# A nanobody against the loop surface of DivK

A leucine in a surface loop of the target, the polar-differentiation response regulator DivK from Sphingomonadaceae, sits surrounded by side chains of the starting nanobody. Every structure and binding effect described here is computed, and none is measured.

Target sequence, possibly one domain of the protein: MLVVEDNELNLKLFCDLLRAHGHEVLPLRDGRDVVAQALEFRPDLVITDIHLPHVSGLDLIISLKRDPRLALVPIMAVTAYAGKGDEDRIRGAGAQAYVSKPISVLRFIEQVNALL

Starting nanobody: EVQLVESGGGLVEAGGSLRLSCVASGLTSSIRTMAWFRQVPGQEREFVSHISVSDGGTYYADSVKGRFTISRDNAKNAMYLQMNELKPDDTAVYYCAARVLRIRYNGVPTASIFWGQGTQVTVSS

A model of the two together, with the target as the first chain:
């Protein structure tokens, strides 16, 4: 699992939940190196916040889908907004699912399992 | 292990149509996603389209949206790419790919990508 989240508490929550379910996790607080890190780590799933401080989460999703070695890796977006326009943009960029904040632990794990 | 065999490539004039097929064999029940990629010699392999096995959801690269249609036949373990309004820029070797979910010895799922040998599509002007 590759997790991109700039909020330290959310990142810890996601990593703890995923590790408790036996997943290996690479946490990133900075989206600027995600493609390079994903190529080395070879994740089964990418979980990314849409609103990152230095890069657009949508552009990050697009970049992951453009790389043929990463294009089939499923992506779950995390967002504070759940408007219809936001969902369409997230899915149009290539994300297979999204989860709105605040995060339900049960819903988070259900979505992870569904995408695997 | 999953094995993928592409067919349906050939020579076609611009504006024409072709239908590519990919047949999967082996441990096909573990396939989660099937996809088409293409490659022009000297360039990196380019994503074309994929289809989810579970819900039939499709995704297309911008360069082929509206012209190409991906579909799947569950009973035959087959995937198809209907290519319409072909352009010379569509000339490439087309590869079938499958994302397969495996369970590691510790019970945790992981994914692998399997590739076909490719089929040539040539679009003449």
């Amino acid at each position: 699992m590759l997790v991109v989240e700039d909020n330290e508490l959310n990142l810890k929550l996601f990593c703890d939940l995923l590790r408790a379910h036996g997943h290996e996790v690479l946490p990133l607080r900075d989206g600027r190196d995600v493609v390079a890190q994903a190529l080395e780590f070879r994740p089964d799933l990418v979980i990314t916040d849409i609103h990152l401080p230095h890069v657009s989460g949508l552009d990050l999703i697009i970049s992951l889908k453009r790389d043929p070695r990463l294009a089939l890796v499923p992506i779950m977006a995390v967002t504070a907004y759940a408007g219809k326009g936001d969902e369409d943009r997230i899915r149009g960029a290539g994300a297979q699912a999204y989860v709105s904040k605040p995060i339900s632990v049960l819903r988070f794990i259900e979505q992870v399992n569904a995408l695997l | 292990e999953v094995q993928l065999v592409e067919s349906g490539g050939g020579l076609v004039e611009a504006g024409g149509s072709l239908r590519l097929s990919c047949v999967a064999s082996g441990l096909t029940s573990s396939i989660r996603t099937m996809a088409w990629f293409r490659q022009v010699p000297g360039q990196e392999r380019e994503f074309v389209s994929h289809i989810s096995v579970s819900d039939g959801g499709t995704y297309y690269a911008d360069s082929v949206k509206g012209r190409f249609t991906i579909s799947r036949d569950n009973a035959k373990n087959a995937m198809y790419l209907q290519m319409n309004e072909l352009k010379p820029d569509d000339t490439a070797v087309y590869y079938c790919a499958a994302r397969v979910l495996r369970i590691r010895y510790n019970g945790v799922p992981t994914a692998s990508i399997f590739w076909g040998q490719g089929t040539q599509v040539t679009v003449s002007s």

Numbering runs sequentially along each chain, not by an antibody scheme. The leucine is target L72, and the binder's CDR3 reaches on from it to target H23, D44 and L116. Residues belong to the binder unless marked as the target's. Each variant is built on, and compared with, the best design so far, called the incumbent.

## The L72 loop and the D44 edge

A35M lengthens a CDR1 alanine whose methyl group rests against target L72. After this mutation, the binder is predicted to hold the target far more loosely than the incumbent does. No reliable bound structure emerges, probably because methionine needs room that the leucine already occupies.

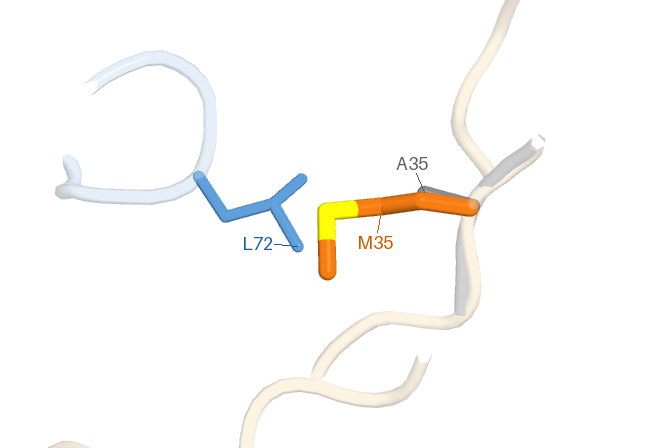
A35M is laid onto the earlier pose beside target L72, with the old side chain gray, the new one orange and the target blue. Each close-up shows one of several predicted models, with close polar atoms joined by dashes; some don't hold up in repeat predictions, and the text doesn't count them.

A111T changes a CDR3 alanine that hydrogen bonds to target D44 through its backbone alone. For this variant, we'd expect much stronger binding than the incumbent's, and it becomes the new incumbent. Threonine keeps the backbone bond and adds one from its side chain. Its hydroxyl is a good donor for a carboxylate, which likely helps hold CDR3 in place.

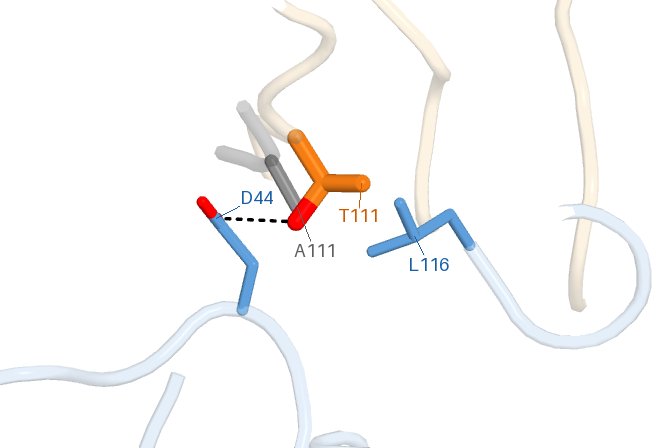
A111T is shown with target D44 and L116.

The next pair is A35I, at the alanine against target L72, and T110H, at a CDR3 threonine hydrogen bonded to target D44. Predicted binding worsens sharply, and the binder cannot be placed with confidence. Both mutations add bulk at close contacts. Crowding at position 35 would agree with A35M, but either could be responsible.

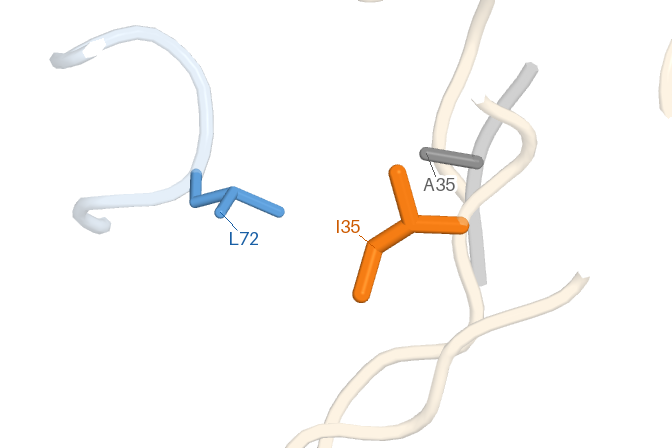
A35I is shown beside target L72.

T111N replaces the threonine bonded to target D44, while I113L reshapes a CDR3 side chain lying on target L72. Against the incumbent, the pair likely loses on binding. L113 still touches the leucine. N111 keeps its backbone bond, but its side chain now bonds to the backbone of target D44. Giving up the hydroxyl-to-carboxylate bond may be the cost, though the two mutations are not separated.

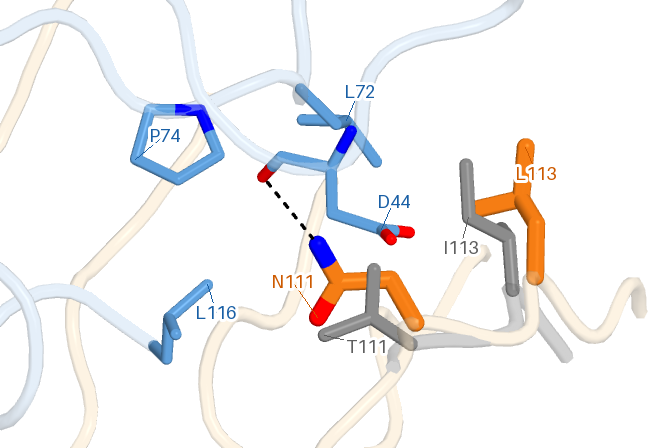
T111N and I113L appear with target D44, L72, P74 and L116.

## Polar contacts and the target's chain end

H50Y changes a CDR2 histidine that touches target L72 and hydrogen bonds to target K65 and Q96. With it comes R99V, at a CDR3 arginine that lies against target P74 and bonds to the backbone of target L72 and L115. In the prediction, this binder badly underperforms the incumbent and has no dependable pose. Valine cannot reproduce arginine's hydrogen bonds and tyrosine may be too large, so either could contribute.

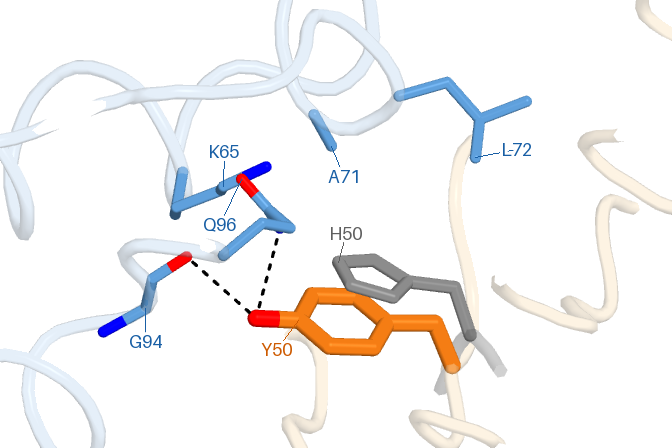
H50Y is shown among target K65, A71, L72, G94 and Q96.

R99D replaces the same backbone-binding arginine, and T111V swaps the hydroxyl that meets target D44 for a methyl. For modelled binding, the pair is very harmful, leaving no trustworthy complex. Aspartate cannot donate hydrogen bonds to backbone carbonyls, nor valine's side chain to a carboxylate, so both attachments plausibly suffer.

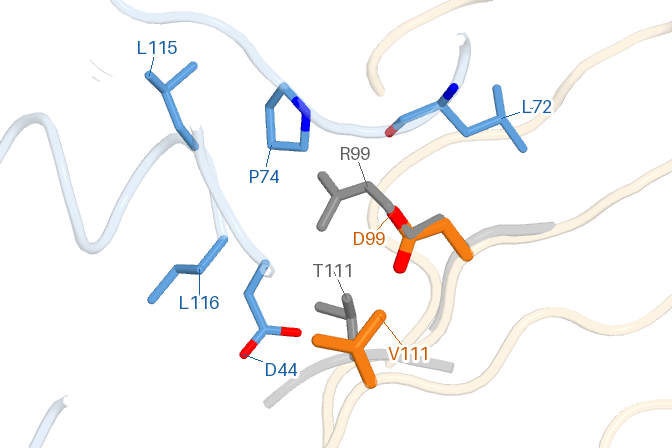
R99D and T111V are laid onto the earlier pose near target D44, L72, P74, L115 and L116.

R32M alters a CDR1 arginine that touches target L116, the last residue of the chain, and bonds to the backbone of target A114 and L116. T110R accompanies it, replacing a threonine bonded to target D44. After both mutations, the binder is expected to grip far more loosely than the incumbent, and its placement is uncertain. Methionine lacks arginine's donors, while arginine at 110 may be too long despite its complementary charge.

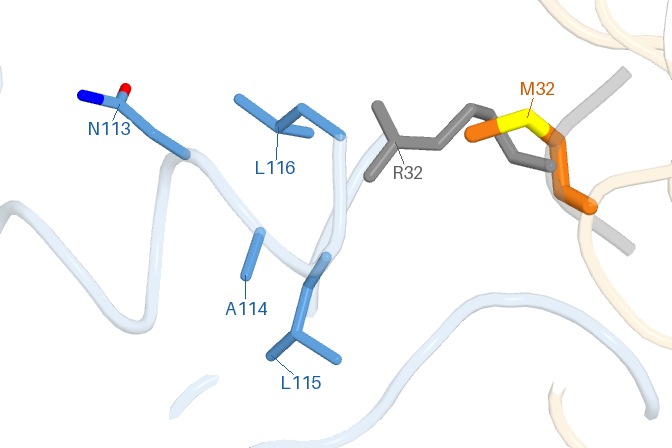
R32M is shown with target N113, A114, L115 and L116.

S112E puts a negative charge on a CDR3 position that has no lasting contact with the target. We'd expect binding on par with the incumbent's, and the mutation is not kept. Glutamate finds no steady partner either, which probably explains the tolerance.

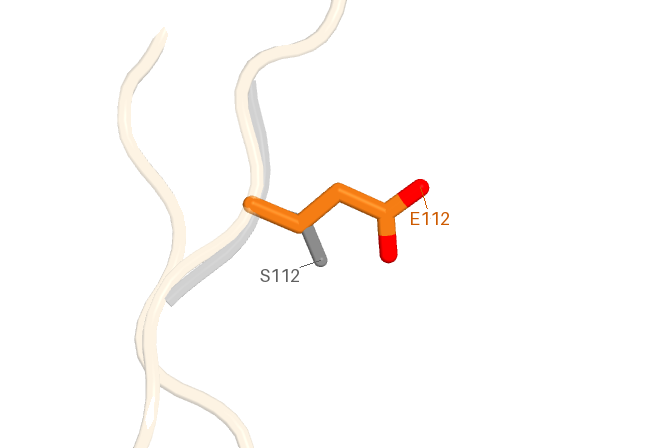
S112E is shown with no target residue near enough to draw.

L101I changes a CDR3 leucine resting on target L116, and T111A removes the hydroxyl bonded to target D44. Computed binding worsens greatly, with no well-defined pose. Undoing A111T likely accounts for much of this, and the share of L101I is unknown.

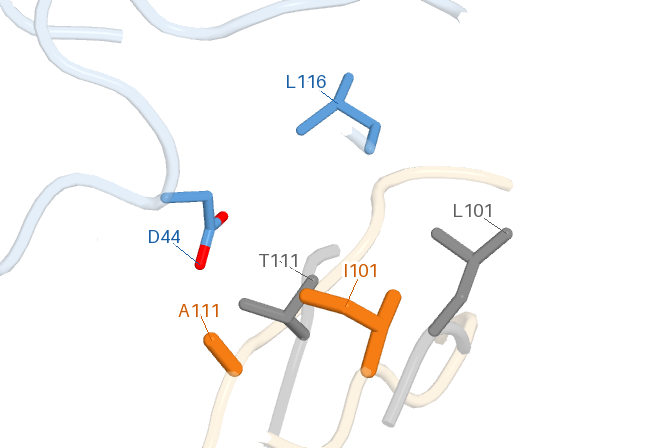
T111A and L101I appear with target D44 and L116.

P109L replaces a CDR3 proline that contacts target H23 and L116, while T111I replaces the threonine at target D44. Against the incumbent, this variant likely loses on binding by a wide margin. No convincing complex forms. Leucine may loosen a loop that proline stiffens, and isoleucine brings a nonpolar group to a carboxylate.

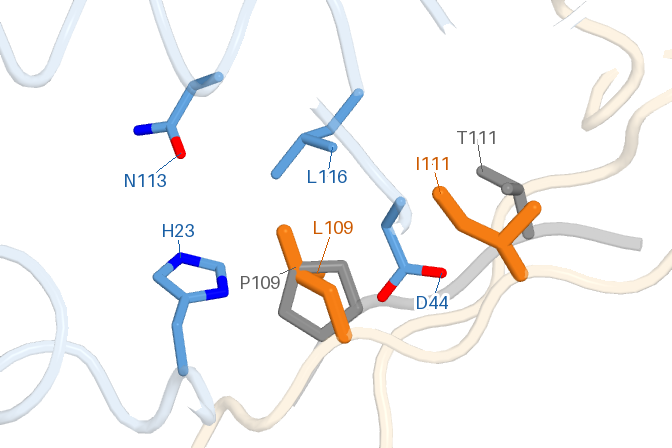
P109L and T111I appear with target H23, D44, N113 and L116.

## The CDR1 and CDR2 flank

S52E lengthens a CDR2 serine that makes no consistent target contact. The binder is predicted to perform like the incumbent, which stays in place. E52 reaches target Q96 and lies against it without a hydrogen bond, apparently too little to matter.

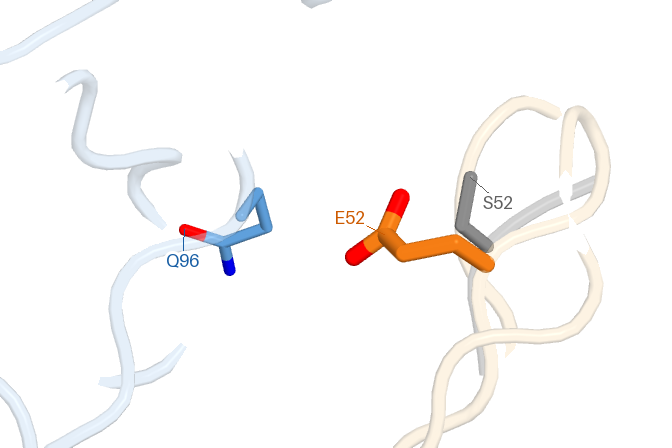
S52E is shown beside target Q96.

R32W and T33W put adjacent tryptophans in CDR1, where R32 holds the backbone of target A114 and L116 and T33 only grazes target L72. For predicted binding, the change is very harmful. The binder adopts a different pose, with W32 against target I62 and R66. W33 contacts target R66, P68 and A71 and bonds to the backbone of target K65 and R66. The large rings probably do not fit the original arrangement, and their new contacts do not make up for leaving it.

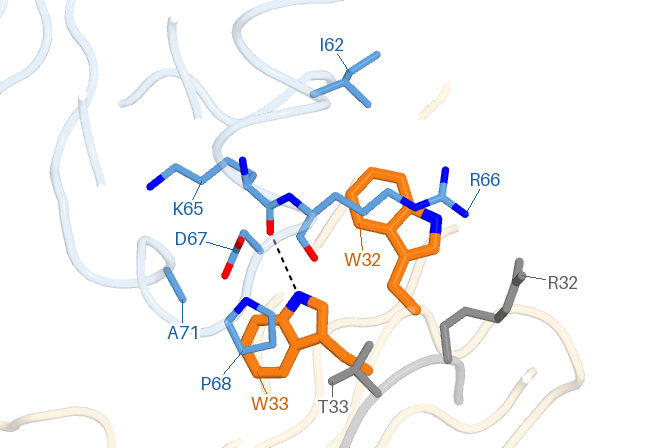
R32W and T33W appear near target I62, K65, R66, P68 and A71, with the old binder laid onto the new pose.

Y59P replaces a CDR2 tyrosine lying against target K65 and G94. After this mutation, the modelled binder holds on more loosely than the incumbent. Proline makes no steady contact, F47 leaves target A71, and H50 loses its bond to target K65. Removing the ring and constraining the backbone seems to disturb the neighboring surface too.

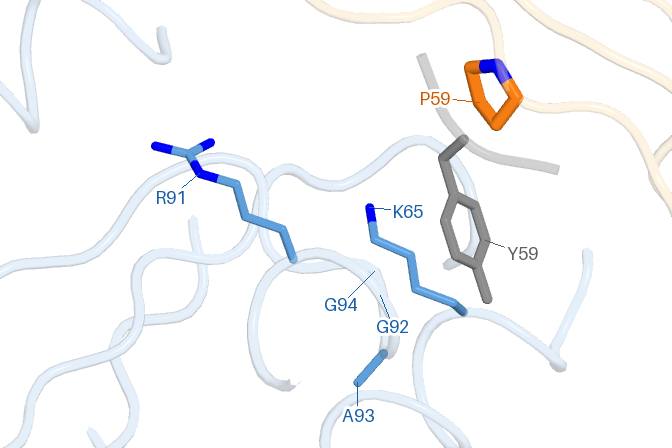
Y59P is shown with target K65, R91, G92, A93 and G94.

## The rim around D44, Q96 and L116

T111D substitutes a carboxylate for the hydroxyl bonded to target D44. We'd expect far weaker binding than the incumbent's, and no reliable pose is found. Repulsion between neighboring aspartates is the likely cause.

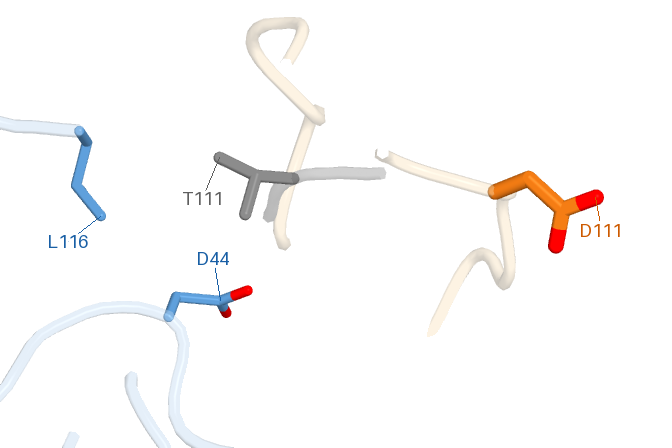
T111D is laid onto the earlier pose beside target D44 and L116.

S52E, at the serine with no steady partner, now comes with L101R, at the leucine on target L116. Predicted binding improves, and both mutations pass into the incumbent. E52 hydrogen bonds to target Q96, while R101 keeps the contact with target L116 and adds a bond to its backbone.

The surroundings shift as well. R104 gains a salt bridge to target D44, and T111 trades its side-chain bond to that aspartate for contact with target L116. R32 loses its bond to target A114, and H50 leaves target L72. Since S52E alone ties, L101R probably drives the gain, alone or together with E52. Arginine offers both a hydrocarbon stem for packing and a tip that donates hydrogen bonds.

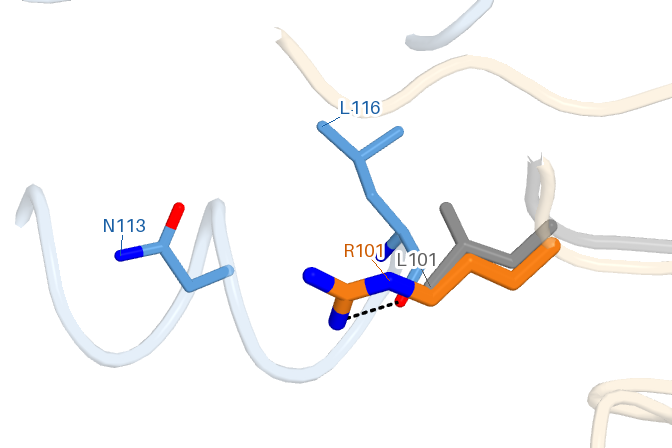
L101R is shown with target N113 and L116.

S30R in CDR1 and Y105P in CDR3 change residues with no persistent target contact. Against the incumbent, the pair likely wins on binding, and both are carried forward. Neither new residue steadily touches the target, and T111 loses its backbone bond to target D44, so the contacts do not explain the gain.

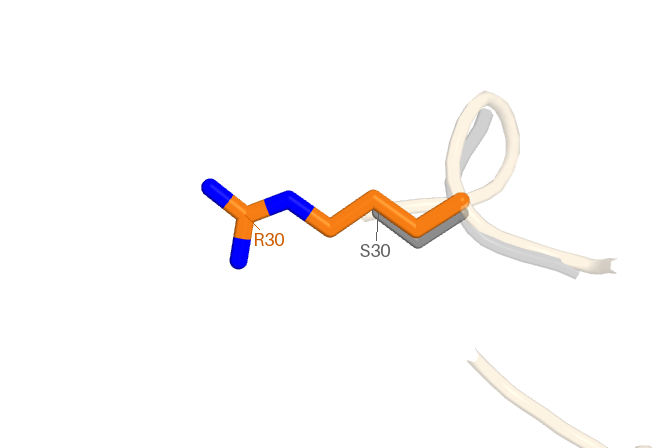
S30R is shown with no target residue within drawing range.

H50E replaces the histidine bonded to target K65, and V108N replaces a CDR3 valine resting on target G22 and H23. As computed, the binder underperforms the incumbent. E50 forms a salt bridge with target K65 and a hydrogen bond with target Q96. N108 touches target G22 and bonds to its backbone, but loses target H23. The new bonds may not repay the cost of stripping water from these polar groups, though neither mutation is tested alone.

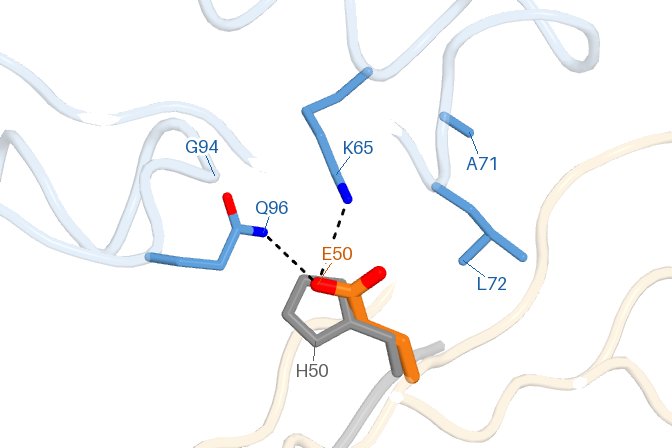
H50E is shown among target K65, A71, L72, G94 and Q96.

Y59Q changes the tyrosine that now spans target K65, G92, A93 and G94 and bonds to the backbone of target A93. T110P joins it, at the threonine bonded to target D44. For expected binding, the pair is very harmful, and the pose is unresolved. Glutamine lacks the broad ring and proline lacks the hydroxyl, so either loss could matter.

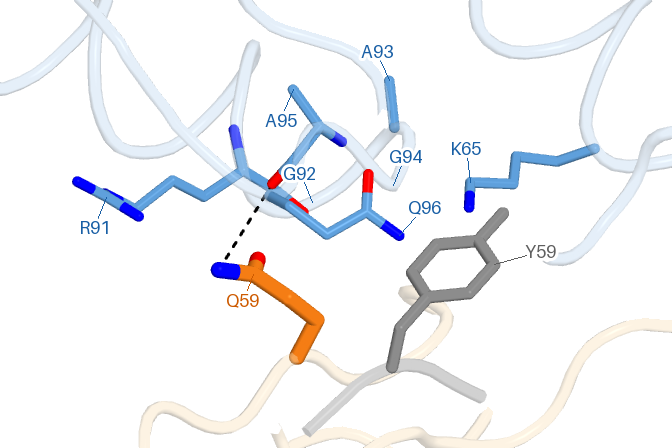
Y59Q is shown with target K65 and the target stretch from R91 to Q96.

## The whole interface

The best design overall carries S30R, S52E, L101R, Y105P and A111T. It is predicted to bind far better than the starting nanobody, through a confidently modelled interface.

Final sequence: EVQLVESGGGLVEAGGSLRLSCVASGLTSRIRTMAWFRQVPGQEREFVSHIEVSDGGTYYADSVKGRFTISRDNAKNAMYLQMNELKPDDTAVYYCAARVRRIRPNGVPTTSIFWGQGTQVTVSS

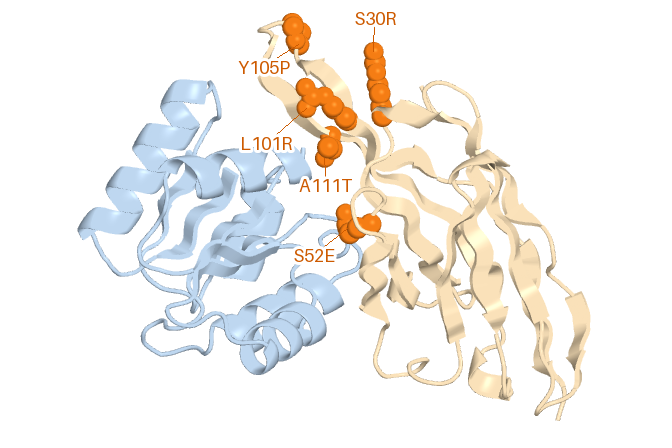
The final complex has the target in pale blue, the binder in pale orange and the side chains that differ from the start as orange spheres.

The predictions favor a close nonpolar fit around target L72, made by a small A35 with F37 and I113, while F47 covers target K65 and A71. Beside these, they favor an aromatic Y59 over target G92 to G94, with H50 bonded to target K65, E52 to target Q96 and D55 paired with target R91. Arginines at 32, 99 and 101 suit the backbone at the target's chain end, and nonpolar V108 and P109 cover target H23.

At target D44, the favored partners are T110 and R104. Threonine is also the best residue tried at 111, although its bonds to the aspartate are absent from the final design. The predictions argue against bulk at 35, an acid at 111 and proline at 59. Less certainly, because the mutations come in pairs, they also argue against nonpolar replacements for T111, tryptophans at 32 and 33, and giving up R32, R99 or T110.